Reading an antibody interface with a peptidyl-prolyl isomerase

The starting design is an antibody Fv that sits against a peptidyl-prolyl cis-trans isomerase, with the heavy chain (HC) making most of the contacts and the light chain (LC) alongside. All structures here are predicted, and each statement about binding comes from a computed assessment of the interface rather than a measurement.

Target sequence: MCIDPTKRYTATMNISHGETVLGDVVIALNAAVAPNTVNNFVSLARYHYYDGLTFHRIIPGFMCQGGDPEGSGRGGPGYRFADELPKQGQYQLGSLAMANAGPDTNGSQFFIISGPSGVGLPPSYSLFGQVVKGMDIIDTIEKAPTGSQDRPNPAVTMNSVVITEHDE

Starting design: VH: QVQLVQSGAEVKKPGASVKVSCKASGYTNPLVYMHWVRQAPGQGLEWMGYIVPYSGNAKYNEKFRGKATMTSDTSASTAYMELSSLRSDDTAVYYCARGSSTDPYLHYWGQGTTVTVSS VL: DIVMTQSPSTLSASVGDRVTITCKASQDVDKWFAWYQQKPGKAPKLLISDATSLQSGVPSRFSGSGSGTEFTLTISSLQPDDFATYFCQQLKYLPMTFGQGTKLEIK

Structure prediction before any mutation:
Amino acid sequence: MCIDPTKRYTATMNISHGETVLGDVVIALNAAVAPNTVNNFVSLARYHYYDGLTFHRIIPGFMCQGGDPEGSGRGGPGYRFADELPKQGQYQLGSLAMANAGPDTNGSQFFIISGPSGVGLPPSYSLFGQVVKGMDIIDTIEKAPTGSQDRPNPAVTMNSVVITEHDE
Amino acid sequence: QVQLVQSGAEVKKPGASVKVSCKASGYTNPLVYMHWVRQAPGQGLEWMGYIVPYSGNAKYNEKFRGKATMTSDTSASTAYMELSSLRSDDTAVYYCARGSSTDPYLHYWGQGTTVTVSS
Amino acid sequence: DIVMTQSPSTLSASVGDRVTITCKASQDVDKWFAWYQQKPGKAPKLLISDATSLQSGVPSRFSGSGSGTEFTLTISSLQPDDFATYFCQQLKYLPMTFGQGTKLEIK
Repeated sequence: MCIDPTKRYTATMNISHGETVLGDVVIALNAAVAPNTVNNFVSLARYHYYDGLTFHRIIPGFMCQGGDPEGSGRGGPGYRFADELPKQGQYQLGSLAMANAGPDTNGSQFFIISGPSGVGLPPSYSLFGQVVKGMDIIDTIEKAPTGSQDRPNPAVTMNSVVITEHDE
Repeated sequence: QVQLVQSGAEVKKPGASVKVSCKASGYTNPLVYMHWVRQAPGQGLEWMGYIVPYSGNAKYNEKFRGKATMTSDTSASTAYMELSSLRSDDTAVYYCARGSSTDPYLHYWGQGTTVTVSS
Repeated sequence: DIVMTQSPSTLSASVGDRVTITCKASQDVDKWFAWYQQKPGKAPKLLISDATSLQSGVPSRFSGSGSGTEFTLTISSLQPDDFATYFCQQLKYLPMTFGQGTKLEIK
């Protein structure tokens, strides 16, 4: 485990749409509630796993999904790990949750809730973070034009994901 | 294990409409597309569109825009496709199909619903 | 629309034969590509996703290759259960499109 669960972690995600840099989204990571999920996300981010990856699936009024190194929806880090599920009703705008293919199939893919359809999700996805700055950027990218499988064209890219550790 | 169960066969006259249902059982994953695919008698497969059942967002093959309307009822885990202004060349088997939120390929298929349009 | 052209349209073969079915896309679809098997009166069954990835429960005699515009499904030693119609599909562009099908018949 590369995190200290007694400390607070934030992620700063720099986002572009095509060649236009939109700015930074800052995410508070909830290691107290989802320690294994946050450890996975922080570990991948510190190894630059997410740098240059995309939000390959964007559905307006719902969520923006990314973190697949293949950009296909099927990519991942070569392992799976267990869920750390919230209680019913805990998703909100700007929540970060892990995408999955069923129970205990977490890899690298996650989504950011961008609209009311996402807020109403059942508690089937490990909730591990909350956007605290840059929700305007999320609102912008959710309106991006999309093609097959709701893939943005031009791409919406995570240029970097930088982790900051804070003392409580 | 996901199963997709479709409504039964329909016989309709030209000009009528039909609504085909597709009920999902097993894991219900709100992030997953439901696709509709048709197969006319003796013909190949033709993608009609997909819907995200939980959000209602849909994309249509433009060939079927105005002909097909896809909807969903998340409380019943059921997707619907309505075909309007039926013509004899709408006679086909209509399939629902889905993947997962992390795999967009069509892993699960309904048994198909035969719609026959005859005068 | 992306046209997916399969060759041959019909293939007659004997049990034990190695068979090859090809699919050509009218534009580059990368690996956003699948193969399906359909038996009479049944729904299609996904065999291969992402051009080369064999689905769970599909026998290892099936393999897929290719990327971009040309793709191949190979059955290394044909079995009686393999006589069916095979469809390719691209899903990079809307509308998603299927090939016209290849009917694999017993000789």

Numbering is sequential along each chain. Antibody residues always carry HC or LC, and all others belong to the target.

HC P30, HC L31, HC V52 and HC Y54 cover a largely hydrophobic patch that includes target F62, F111, L121, P122 and Y125. HC Y33, HC Y50 and HC K59 form a polar network around target R57, Q149 and D150, while CDR-H3 and CDR-L2 meet at target R74. Each candidate is compared with the working design, the best so far, which is initially this one.

The first candidate, HC P104→A in CDR-H3, is predicted to bind more weakly. Alanine still rests against target Q149, but hydrogen bonds to the target backbone disappear elsewhere: HC K59 to G147, HC S101 to N100 and HC T102 to R74. In this sequence context, the rigid proline may help position its neighbours. The working design is unchanged.

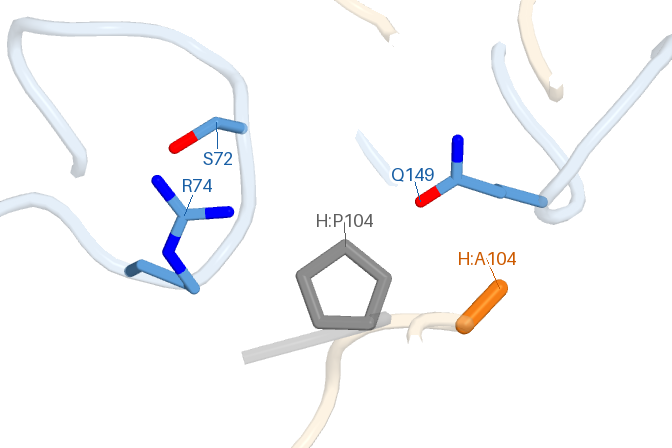
HC P104→A beside target S72, R74 and Q149, with the old side chain in gray, the new one in orange and target residues in blue. In every panel, a dashed line is a polar contact in that particular model; a bond that most other predictions lack is treated as absent in the text.

With HC H107→A, further along CDR-H3, computed binding stays about the same. Neither side chain makes a lasting contact with the target, and the histidine is kept.

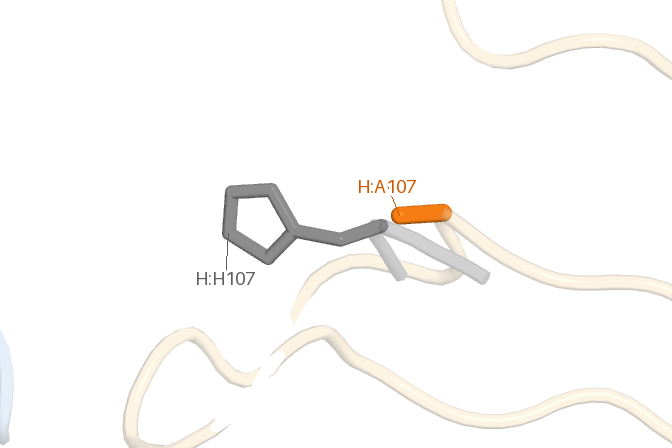
HC H107→A, with no target residue close enough to be drawn.

Pairing HC Y54→F in CDR-H2 with LC S53→D in CDR-L2 is predicted to improve binding. Phenylalanine gives up the hydrogen bond to the target G120 backbone, but still lies against G120, L121 and P122 and now reaches F62. The aspartate forms a salt bridge with target R74, which serine only grazed. Meanwhile, LC D50 loses its own bridge to R74, and HC Y27 leaves target P103. A nonpolar ring suits the hydrophobic patch and an acid suits the arginine, so either could be responsible. Both enter the working design.

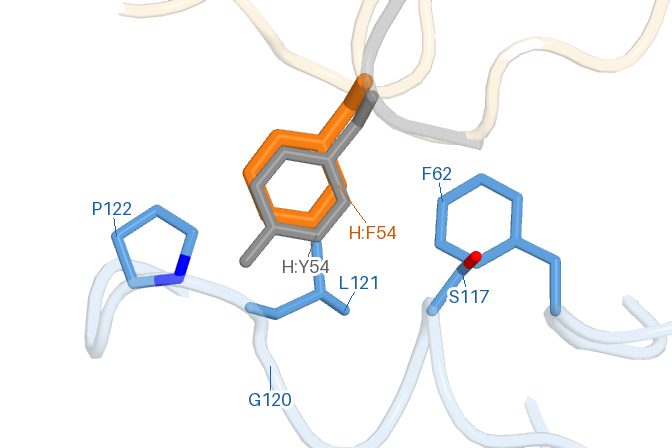
HC Y54→F among target F62, S117, G120, L121 and P122.

Next, HC V52→A is combined with the reversal HC F54→Y, and the candidate is far less likely to bind, by the model. Both original side chains touch target F62; without them, no reliable binding arrangement emerges. Since the starting design accommodates the tyrosine, suspicion falls on the loss of valine's bulk, though that mutation is not tested alone. Neither is kept.

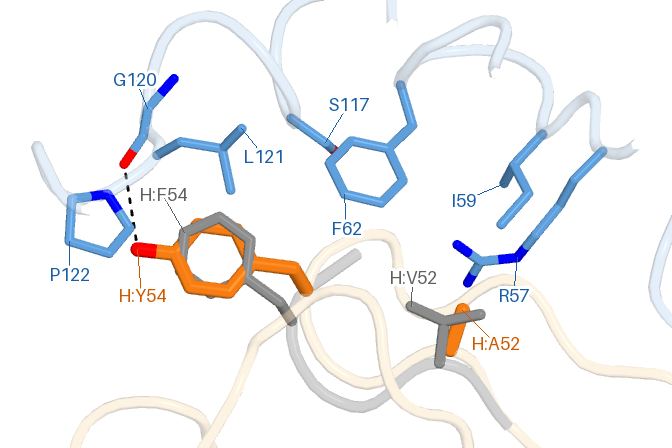
HC V52→A and HC F54→Y near target I59, F62, G120, L121 and P122.

Computed binding goes down sharply with LC S49→D in the framework and LC L94→Y in CDR-L3. In the working design, the serine hydrogen-bonds to target R74 and the leucine lies against G147 and S148. The candidate cannot be placed with confidence, so its contacts are unknown. Tyrosine may be too bulky, or another acid beside LC D50 and LC D53 may crowd negative charge. Both mutations are dropped.

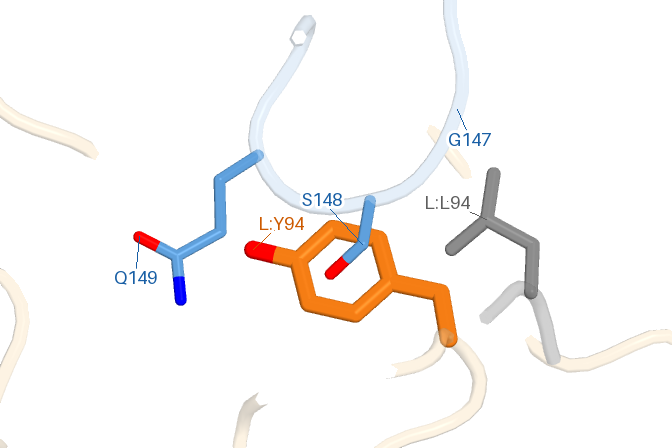
LC L94→Y beside target G147, S148 and Q149.

HC Y33→M in CDR-H1, together with HC P104→M, is predicted to impair binding severely. The tyrosine nestles against target R57, Q149 and D150 and hydrogen-bonds to each, while the proline touches R74 and Q149. Methionine has neither tyrosine's ring nor its hydroxyl, which could explain why the model finds no convincing fit, although the two effects cannot be separated. The working design stands.

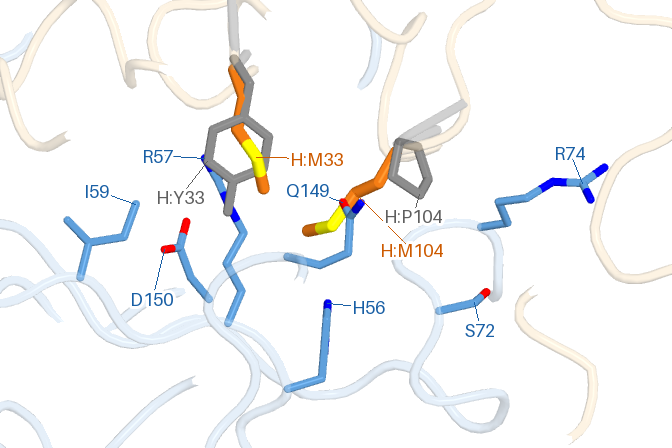
HC Y33→M and HC P104→M with target R57, R74, Q149 and D150.

With HC P104→W alone, the modelled interface deteriorates. Tryptophan leaves target R74 and spreads across S148, Q149 and D150. HC T102 and LC D50 pick up contacts with R74, but HC Y33 loses its hold on Q149, and HC N29 loses a hydrogen bond to the N100 backbone. The large ring seems to gain its surface at the expense of HC Y33, and it is not adopted.

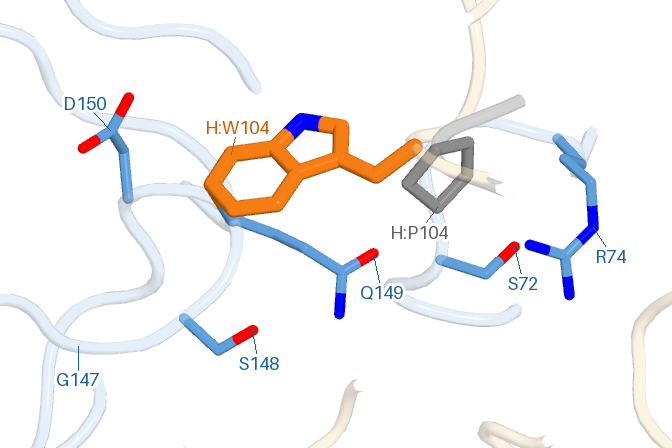
HC P104→W near target R74, S148, Q149 and D150.

The CDR-H1 candidate HC N29→F is predicted to bind more weakly. Asparagine hydrogen-bonds to target Y125 and the N100 backbone, whereas phenylalanine cannot and finds no stable contact in exchange. A backbone hydrogen bond gained between HC D103 and target G73 apparently does not compensate. Asparagine stays.

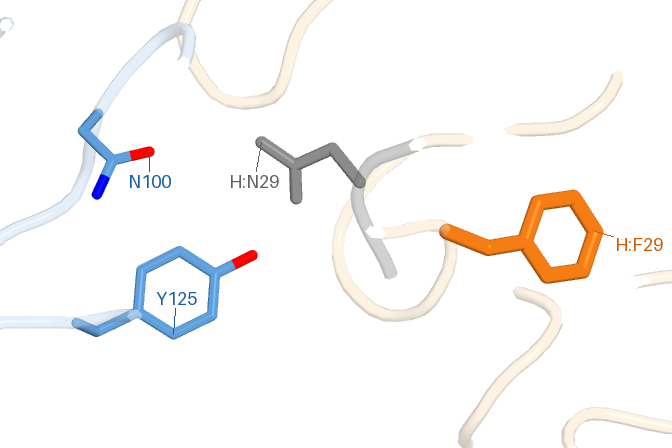
HC N29→F beside target N100 and Y125.

HC N57→D, in CDR-H2, sends computed binding down steeply. Contact with target I59 survives, but the hydrogen bond to the P60 backbone is lost. Asparagine's amide can donate to a backbone carbonyl; aspartate cannot, and it probably pays a further price for bringing charge next to a hydrophobic residue. Contacts gained by HC L31, HC V52 and HC S101 do not rescue the candidate, which is set aside.

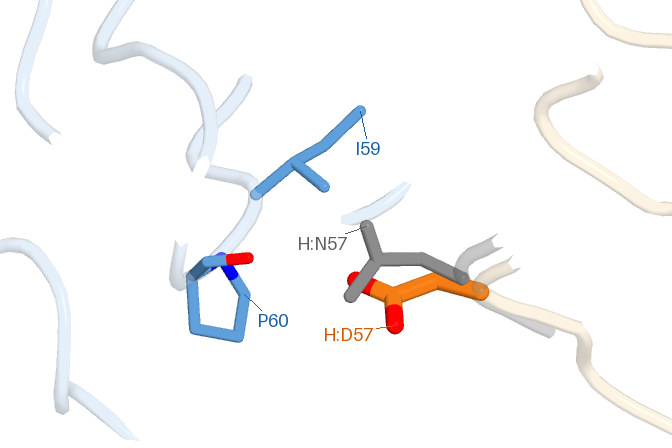
HC N57→D next to target I59 and P60.

The framework mutation LC S49→N leaves predicted binding essentially level. Serine's hydrogen bond to target R74 gives way to a glancing touch, while LC D50 regains its salt bridge with that arginine. The changes may cancel, and serine is retained.

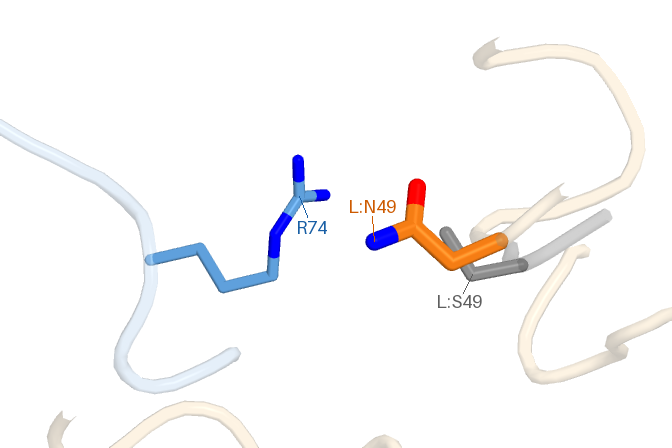
LC S49→N beside target R74.

A candidate carrying HC Y50→L in CDR-H2 and HC D103→G in CDR-H3 is much less likely to bind, by the model. The tyrosine hydrogen-bonds to the backbone of target Q149 and D150, and the aspartate forms a salt bridge with R74. Neither replacement offers that side-chain chemistry, and glycine may also loosen the loop. No dependable complex is predicted, and the blame cannot be divided. Both are discarded.

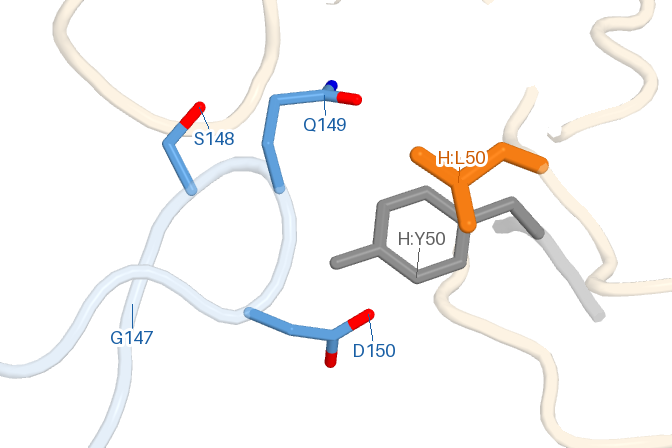
HC Y50→L alongside target G147, S148, Q149 and D150.

HC P104→A now returns on the current working design, and the modelled interface improves. Alanine gives up proline's contact with target R74, but stays against Q149 and hydrogen-bonds to it through its own backbone. HC T102 also reaches target R57. Unlike proline, alanine has a backbone NH to donate, which may help. The same mutation was predicted to impair binding before HC Y54→F and LC S53→D were present, so its effect appears to depend on context. This time it is carried forward.

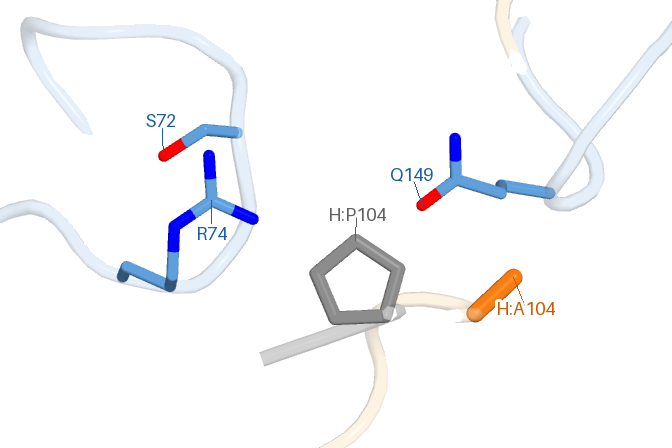
HC P104→A with target S72, R74 and Q149.

With HC V32→A in CDR-H1, the antibody is predicted to bind much more tightly. Valine has no consistent target contact, and alanine merely brushes R57. The larger change is at HC Y27, which now lies against target A101 and hydrogen-bonds to N100 and the G102 backbone. A smaller side chain may let CDR-H1 settle more favourably, outweighing the loss of the HC D103 salt bridge to R74 and the HC A104 hydrogen bond to Q149. The mutation joins the working design.

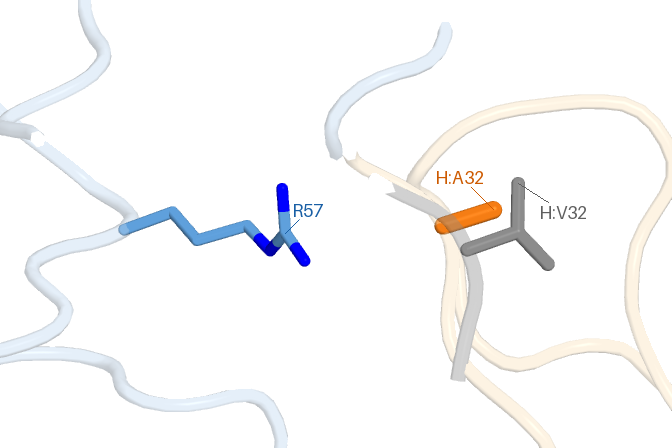
HC V32→A near target R57.

One position earlier, HC L31→Y makes the modelled interface deteriorate badly. Leucine sits among target F62, M63, F111 and Y125, with its backbone hydrogen-bonded to R57. The candidate has no trustworthy placement, suggesting that this hydrophobic pocket cannot take a longer, rigid side chain with a polar tip. Leucine remains.

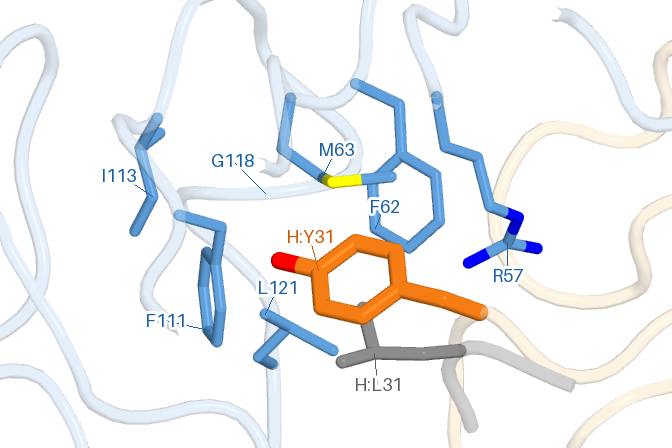
HC L31→Y, laid onto the working design's pose, among target R57, F62, M63, F111 and L121.

HC Y105→W in CDR-H3 makes little difference to computed binding. Either ring lies against target R74. HC S101 gains a hydrogen bond to the target N100 backbone while LC D53 loses its salt bridge to R74, possibly an even trade. The working design keeps tyrosine.

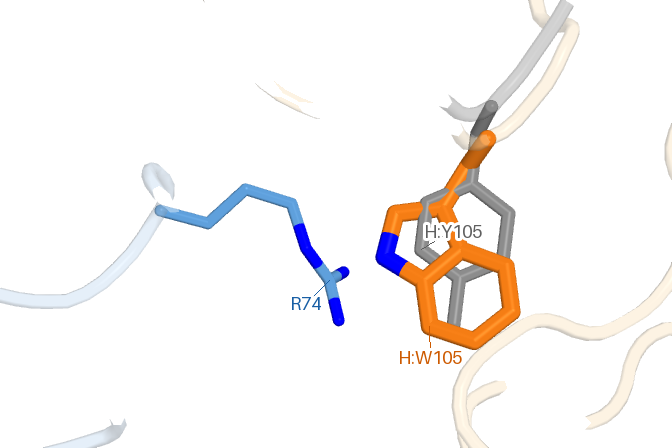
HC Y105→W against target R74.

The candidate HC D103→E is predicted to bind about as tightly as the working design. Both acids touch target R74, and the longer glutamate adds a salt bridge to it. The contacts do not explain why this brings no clear gain, and aspartate stays.

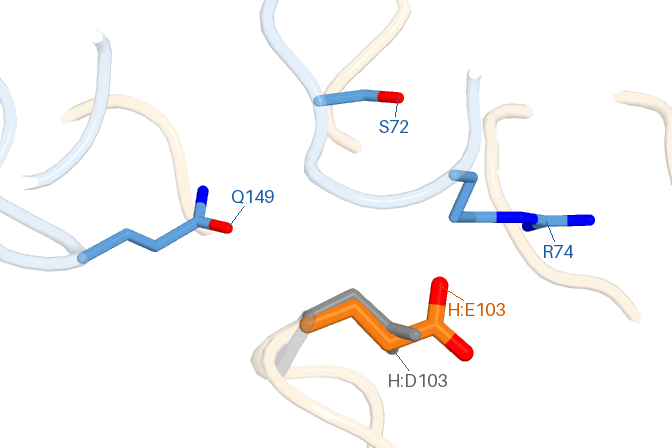
HC D103→E near target S72, R74 and Q149.

The best design overall carries HC V32→A, HC Y54→F, HC P104→A and LC S53→D, and it is predicted to bind much more tightly than the start, with a confidently modelled interface.

Final design: VH: QVQLVQSGAEVKKPGASVKVSCKASGYTNPLAYMHWVRQAPGQGLEWMGYIVPFSGNAKYNEKFRGKATMTSDTSASTAYMELSSLRSDDTAVYYCARGSSTDAYLHYWGQGTTVTVSS VL: DIVMTQSPSTLSASVGDRVTITCKASQDVDKWFAWYQQKPGKAPKLLISDATDLQSGVPSRFSGSGSGTEFTLTISSLQPDDFATYFCQQLKYLPMTFGQGTKLEIK

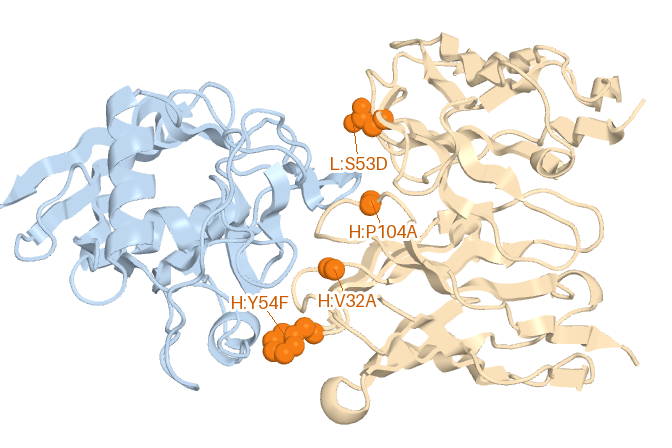
The whole final complex, with the target in pale blue, the antibody in pale orange and the side chains that differ from the start as orange spheres.

Against this target, the predictions favour closely fitted nonpolar side chains on the patch around F62: HC L31 in the pocket, with HC P30, HC V52 and HC F54 around it. They favour amides at HC N29 and HC N57, which hydrogen-bond to the target backbone, and a small residue at HC position 32, which seems to help HC Y27 engage. HC Y33 and HC Y50 appear to anchor the polar network at target Q149 and D150, supported by HC K59. Target R74 is met by the acids LC D50 and LC D53 and an aromatic ring at HC position 105. The preferences at HC positions 33, 50, 52 and 54 and LC position 53 rest on paired mutations, so they are less certain.

The predictions argue against tyrosine at HC position 31, phenylalanine at HC position 29, an acid at HC position 57 and bulk at HC position 104, where the choice between alanine and proline depends on the rest of the design. Further conservative swaps around target R74 offer little predicted benefit.